The target is dephospho-CoA kinase from Pseudomonadota.

Target sequence: MIVGLTGGIGSGKSAAAAQFAALGTPVIDVDVISHQLTAAGQPAVLAIARELGNDMLNADGSLNRAAVRSKVFEDAVARQQLEGILHPAIYEEAQRQLQEVGNTAPYCIIVVPLLFESERYQPLIDRSLLIDCEESVQIARTMQRSQMSEMEVKNIMAAQLSRETRRQLANDIISNNGSLDELQKNVIAFHQKYINPCIVSN

Starting minibinder sequence: VAAGRAFTQEMVSEIVAEAQKAAAKAQKYKDRVRAGGSEEDRRQAEHYTRRSNRFREAIYLLLNFMGLLRKIEQ

Here is the predicted structure of the unmutated complex.
Amino acid sequence: MIVGLTGGIGSGKSAAAAQFAALGTPVIDVDVISHQLTAAGQPAVLAIARELGNDMLNADGSLNRAAVRSKVFEDAVARQQLEGILHPAIYEEAQRQLQEVGNTAPYCIIVVPLLFESERYQPLIDRSLLIDCEESVQIARTMQRSQMSEMEVKNIMAAQLSRETRRQLANDIISNNGSLDELQKNVIAFHQKYINPCIVSN
Amino acid sequence: VAAGRAFTQEMVSEIVAEAQKAAAKAQKYKDRVRAGGSEEDRRQAEHYTRRSNRFREAIYLLLNFMGLLRKIEQ
Repeated sequence: MIVGLTGGIGSGKSAAAAQFAALGTPVIDVDVISHQLTAAGQPAVLAIARELGNDMLNADGSLNRAAVRSKVFEDAVARQQLEGILHPAIYEEAQRQLQEVGNTAPYCIIVVPLLFESERYQPLIDRSLLIDCEESVQIARTMQRSQMSEMEVKNIMAAQLSRETRRQLANDIISNNGSLDELQKNVIAFHQKYINPCIVSN
Repeated sequence: VAAGRAFTQEMVSEIVAEAQKAAAKAQKYKDRVRAGGSEEDRRQAEHYTRRSNRFREAIYLLLNFMGLLRKIEQ
């Protein structure tokens, strides 16, 4: 069984994923994959340099993230080219990692920040798990961690599906308005549900 | 659009506005489908839904290149 884990900015997706991993659950995180695939010398970095120019690289062959950001800001075609390189590469690596998990565990988690906003990962998952919190909590946590203003955080939140829509689409919901201990209780409860889906009678 | 503008909150706002504009068009065609619209109305609803979602994905890609996603998820 494959569980797609998601949540809005500042909801605590990574904290929840880390707690599932601490219980021994395989966790695949598409942002971790993205970072790995954009390391120096990786095929995606070389393809970015080929398509967008060698000035997208630092002298050591790593991705010049500031240069890439500026290029895709100025040029919508460059943005489409970058997306056309990264999204297929990330998806293929995510599939490869899911294949490696196979039947080695009763379930695994794939962390997808835009799970409901994209068609891409829907065929891969059996259930969705939403890490949810009140919008005021999203704002406060994001401001504290990123040093962004409230207006900046709200602008990013406007780019995501609404909290109400995410709650309607999700199969399962963990509320994360409080402490890490409260989150851990809920993670343990859903872990037990996922390892024993109702066929374990004893 | 100012050429050479650095990645800023204004750029995020512009992409958000494009996502919302596409979503409004998608909703218009979804309402027409609900009222007994054509297969073309259905295709347009899907087109604008996908367009809106591509702008949302573009924002997340840019946040990743700002290094912001890693700070938020610490």

All structures and binding outcomes here are computed predictions, not measurements.

## Variant 1

Q: What is the expected effect of the binder mutations R50E+K71A?

A: They are expected to diminish binding, so the starting design remains the parent. Binder Arg50 forms a salt bridge with target Glu119, and binder Lys71 grazes target Arg145. The variant cannot be placed reliably. Glutamate may repel Glu119, but neither mutation is isolated.

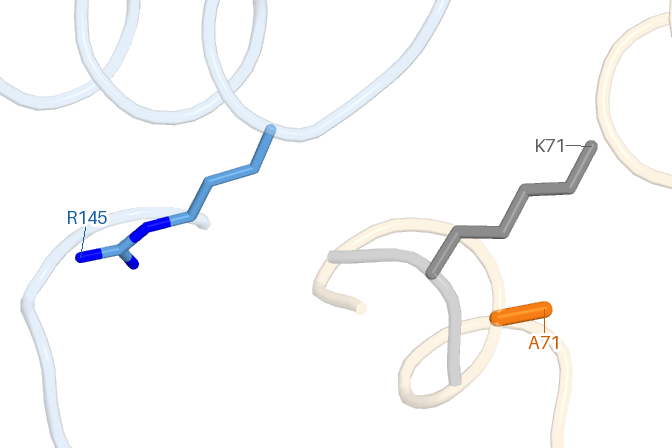
K71A beside target Arg145, with the old side chain gray, the new one orange and the target residue blue. These views use one predicted model apiece and draw its polar contacts as dashes; the text goes by what most predictions agree on, which may be fewer bonds.

## Variant 2

Q: Is R50M harmful or helpful to the complex?

A: Neither; it is predicted to be roughly neutral and is not kept. Methionine gives up the salt bridge to target Glu119 and finds no lasting partner, suggesting that the bridge contributes little.

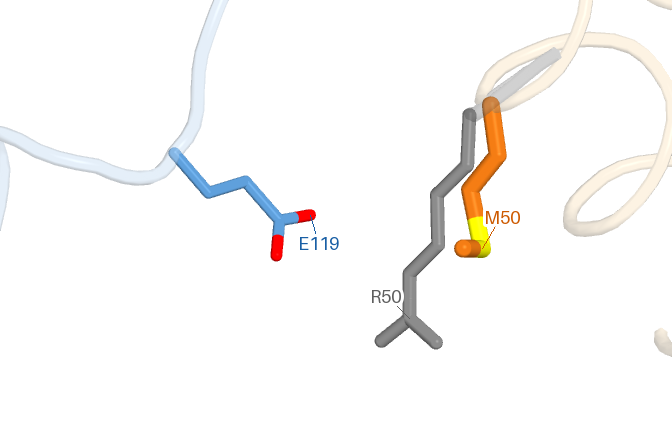
R50M with target Glu119.

## Variant 3

Q: Does the L68M variant gain or lose affinity?

A: Predicted affinity is about unchanged, and the parent stays. Binder Leu68 only brushes target Met148, whereas methionine packs against it. The closer contact brings no evident benefit.

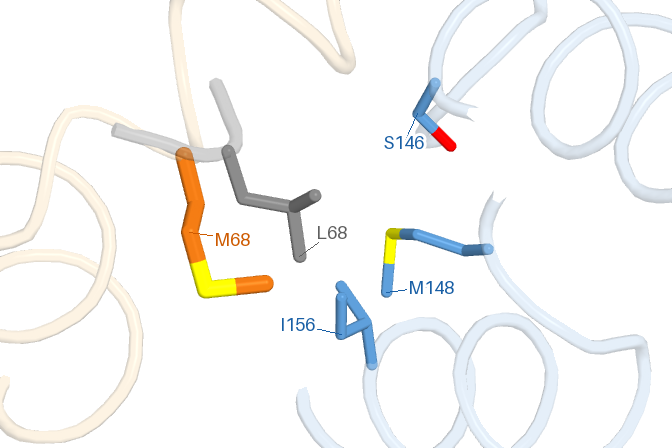
L68M with target Ser146, Met148 and Ile156.

## Variant 4

Q: Assume M66F is introduced. Is binding predicted to drop?

A: No, it is predicted to rise, and this becomes the parent. On the binder's second helix, Met66 hardly reaches target Arg69, while Phe66 rests against target Val68, Arg69 and Val72. The rigid ring probably covers this largely nonpolar patch better. Binder Glu10 and Met11 also gain packing on target Phe73 and Val72, respectively, although some hydrogen bonds elsewhere disappear.

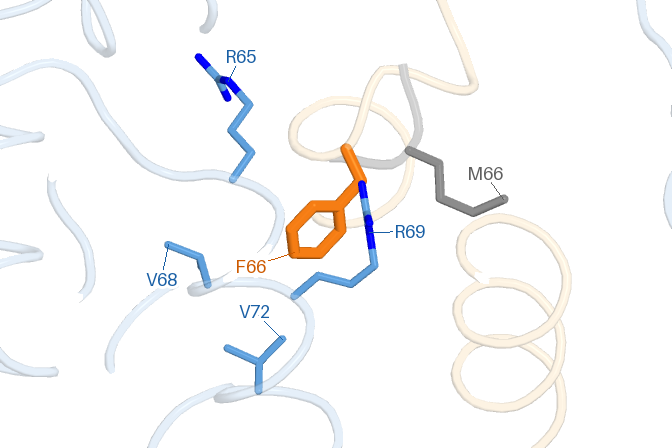
M66F with target Arg65, Val68, Arg69 and Val72.

## Variant 5

Q: How is V12Q+K71W expected to affect binding?

A: It is expected to diminish binding greatly and is discarded. Binder Val12 and Lys71 lie just within reach of target Asn155 and Arg145, respectively. The variant has no dependable bound structure, and such light contacts do not explain the loss.

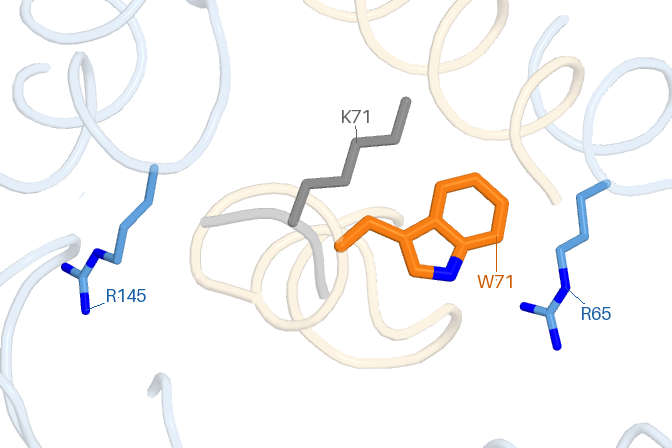
K71W with target Arg65 and Arg145.

## Variant 6

Q: Does V1S+F7Q harm or help the complex?

A: It is predicted to help, and both mutations carry forward. Binder position 1 has no stable target contact before or after, and binder Gln7 lies against target Arg69 and Phe73, as phenylalanine does. Elsewhere, binder Arg5 gains packing on target Gln147, while binder Asn64 loses it on target Asp31. These contacts offer no clear explanation.

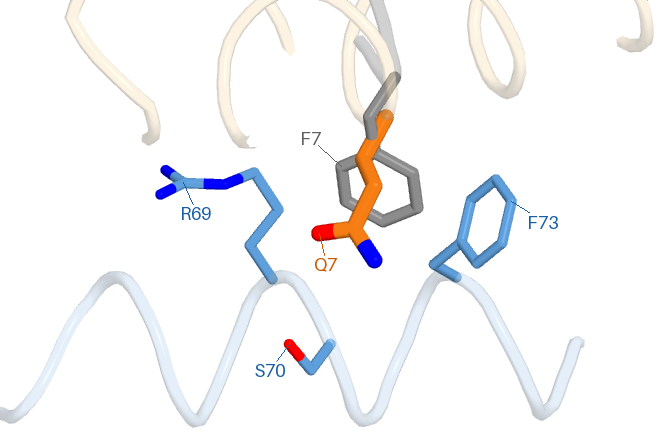
F7Q with target Arg69, Ser70 and Phe73.

## Variant 7

Q: Is affinity gained or lost with L62E+F65N?

A: A large loss is predicted, so the parent stands. Binder Leu62 leans on target Arg79, and binder Phe65 fills a pocket lined by target Thr38, Ile48, Leu63, Arg65, Val68, Leu82 and Leu86. No trustworthy complex emerges for the variant. Small, polar asparagine probably suits this mostly hydrophobic pocket poorly, though L62E may contribute.

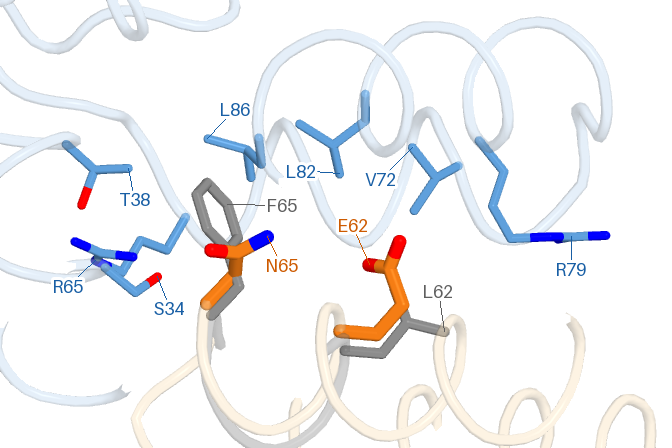
L62E+F65N with target Thr38, Arg65, Arg79, Leu82 and Leu86.

## Variant 8

Q: If N64S is introduced, is binding predicted to drop?

A: No, it is predicted to stay about level, and the parent is retained. Binder Asn64 hydrogen-bonds to target Ser34, while the shorter serine holds no steady contact. That bond appears dispensable, though new packing elsewhere could compensate.

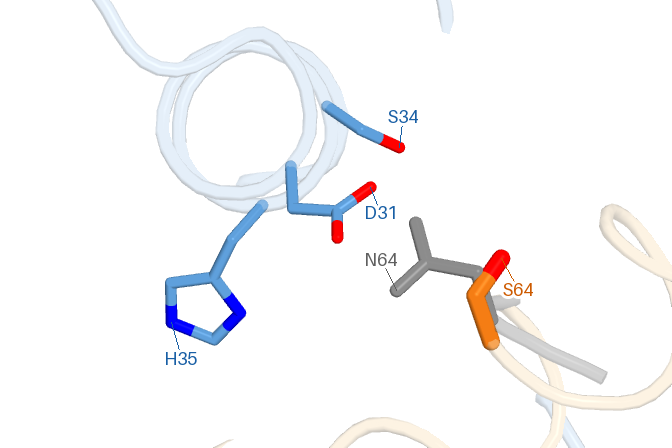
N64S with target Asp31, Ser34 and His35.

## Variant 9

Q: What effect on binding is expected from L61S?

A: Weaker binding is expected, so leucine stays. Binder Leu61 nestles against target Glu83, Leu86 and His87. Serine trades that packing for a hydrogen bond to His87, which apparently cannot make up for the lost nonpolar bulk.

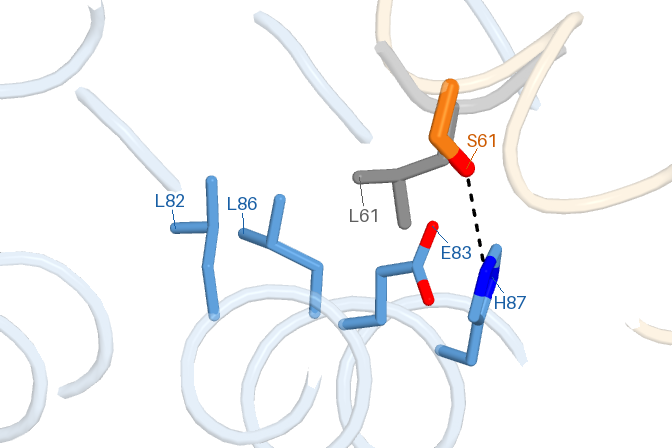
L61S with target Leu82, Glu83, Leu86 and His87.

## Variant 10

Q: Is K71D+Q74E harmful or helpful?

A: It is modelled as roughly neutral and is not adopted. Near the binder's C-terminus, Lys71 and Gln74 both skim target Arg145. The aspartate still only skims it, and the glutamate has no lasting contact. Despite the complementary charges, no salt bridge forms.

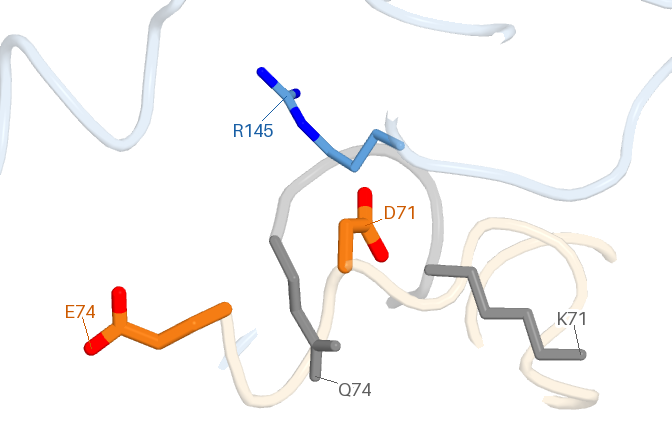
K71D+Q74E with target Arg145.

## Variant 11

Q: Does the Y60R+F65L variant gain or lose affinity?

A: It loses predicted affinity and is set aside. Binder Tyr60 hydrogen-bonds to target Asp31 and packs against it, Pro113 and Leu114. Arginine instead meets target Glu117 and bonds to the backbone of Ala159. The binder shifts, and its Leu65 sits against target Leu82, Glu83, Leu86 and His87, leaving much of phenylalanine's pocket. Losing the tyrosine may unseat the binder, but the two effects cannot be separated here.

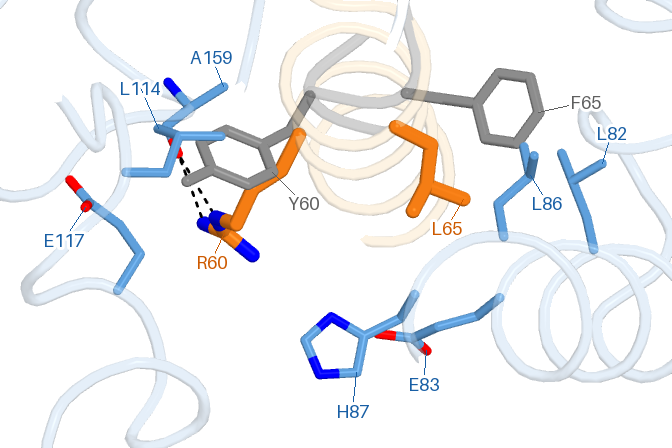
Y60R+F65L, with the old binder laid onto the new pose, near target Leu82, Leu86, Leu114, Glu117 and Ala159.

## Variant 12

Q: Suppose E57L+I59A is introduced. Does predicted binding fall?

A: No, predicted binding rises, making this the parent. Binder Glu57 contacts target Leu114, hydrogen-bonds to Ser118 and forms a salt bridge with Arg120. Leucine gives up the polar bonds and packs against target Leu114, Glu117 and Ser118, perhaps sparing the cost of stripping water from a charge. Binder position 59 grazes target Ala159 either way. Neither mutation can be credited alone.

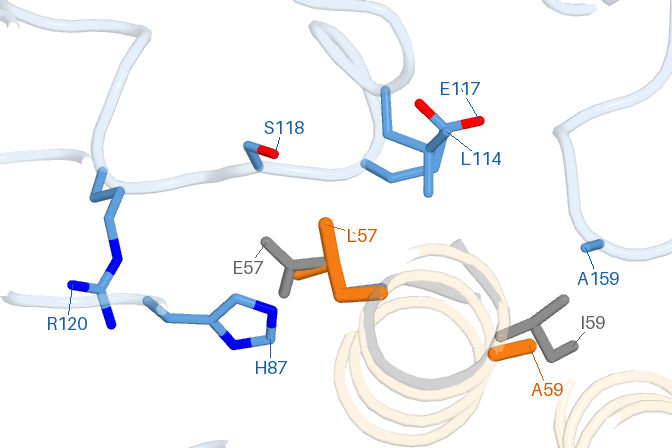
E57L+I59A with target Leu114, Glu117, Ser118, Arg120 and Ala159.

## Variant 13

Q: What is Q9M+F65L expected to do to binding?

A: Essentially no effect is expected, and the parent stays. Binder Met9 keeps glutamine's contact with target Glu152 and adds Ile156. Binder Leu65 retains target Leu82, Leu86 and the backbone hydrogen bond to Arg65, but loses the rest of the pocket. Leucine may be adequate, or the methionine may offset its cost.

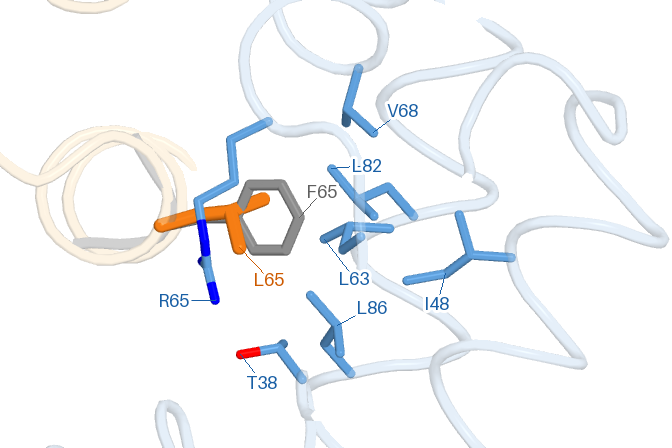
F65L with target Thr38, Ile48, Leu63, Arg65, Val68, Leu82 and Leu86.

## Variant 14

Q: Is I15V+F65W helpful or harmful to the complex?

A: It is predicted to be harmful and is dropped. Binder Ile15 packs against target Arg79, which valine scarcely reaches. Compared with phenylalanine, binder Trp65 gains target Ser34 and Leu37 but loses packing on Ile48, Arg65, Val68 and Leu82. The larger ring may fit poorly, though I15V could share responsibility.

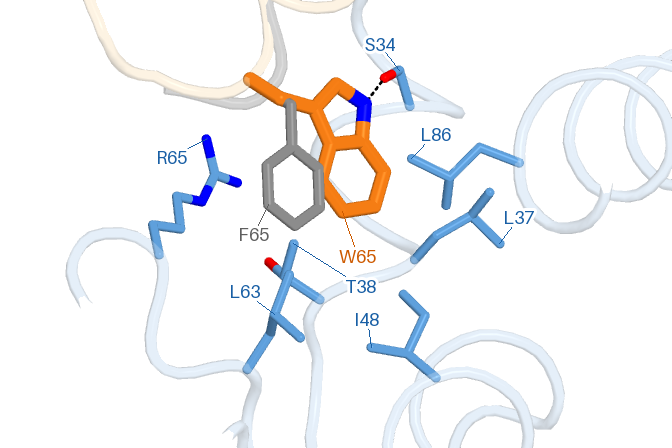
F65W with target Ser34, Leu37, Thr38, Ile48, Leu63 and Leu86.

## Variant 15

Q: Does F65D raise or lower affinity?

A: It sharply lowers predicted affinity and is rejected. With aspartate replacing binder Phe65, no reliable bound arrangement is found. This single mutation shows that the position matters, probably because a short, charged side chain cannot fill the target's hydrophobic pocket and is costly to bury.

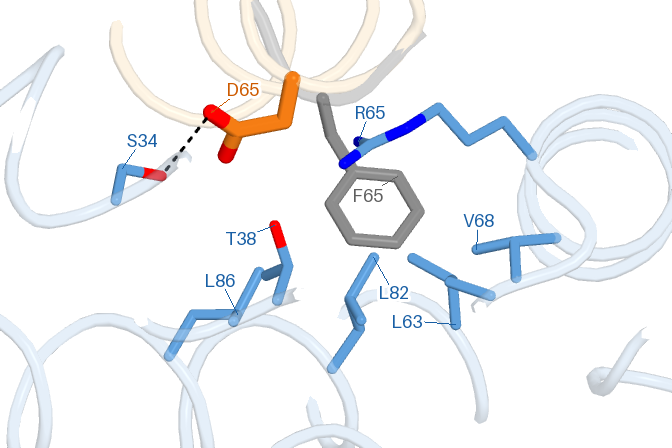
F65D with target Thr38, Leu63, Val68, Leu82 and Leu86.

## What the predictions favor

The best design is variant 12, carrying V1S+F7Q+E57L+I59A+M66F. It is predicted to bind far better than the start.

Final sequence: SAAGRAQTQEMVSEIVAEAQKAAAKAQKYKDRVRAGGSEEDRRQAEHYTRRSNRFRLAAYLLLNFFGLLRKIEQ

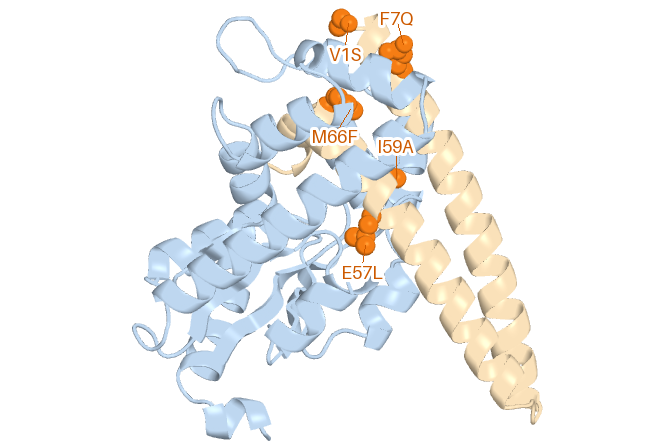
The final complex, with the target pale blue, the binder pale orange and side chains that differ from the start as orange spheres.

The predictions favor a hydrophobic face on the binder's second helix. Phe65 fills the pocket around target Leu63, Leu82 and Leu86, while binder Phe66 covers target Val68 and Val72, and binder Leu61 meets target Leu86 and His87. Single mutations support all three choices. Paired mutations give less direct support to binder Leu57 beside target Leu114, and to binder Tyr60 bonding to target Asp31.

The polar contacts of binder Arg50 and Asn64 seem less important, and acidic residues at binder positions 71 and 74 bring no predicted gain. Above all, the predictions disfavor aspartate at binder position 65, and they also count against serine at 61. Asparagine or tryptophan at 65, arginine at 60 and glutamate at 50 also look best avoided, though each is seen only alongside another mutation.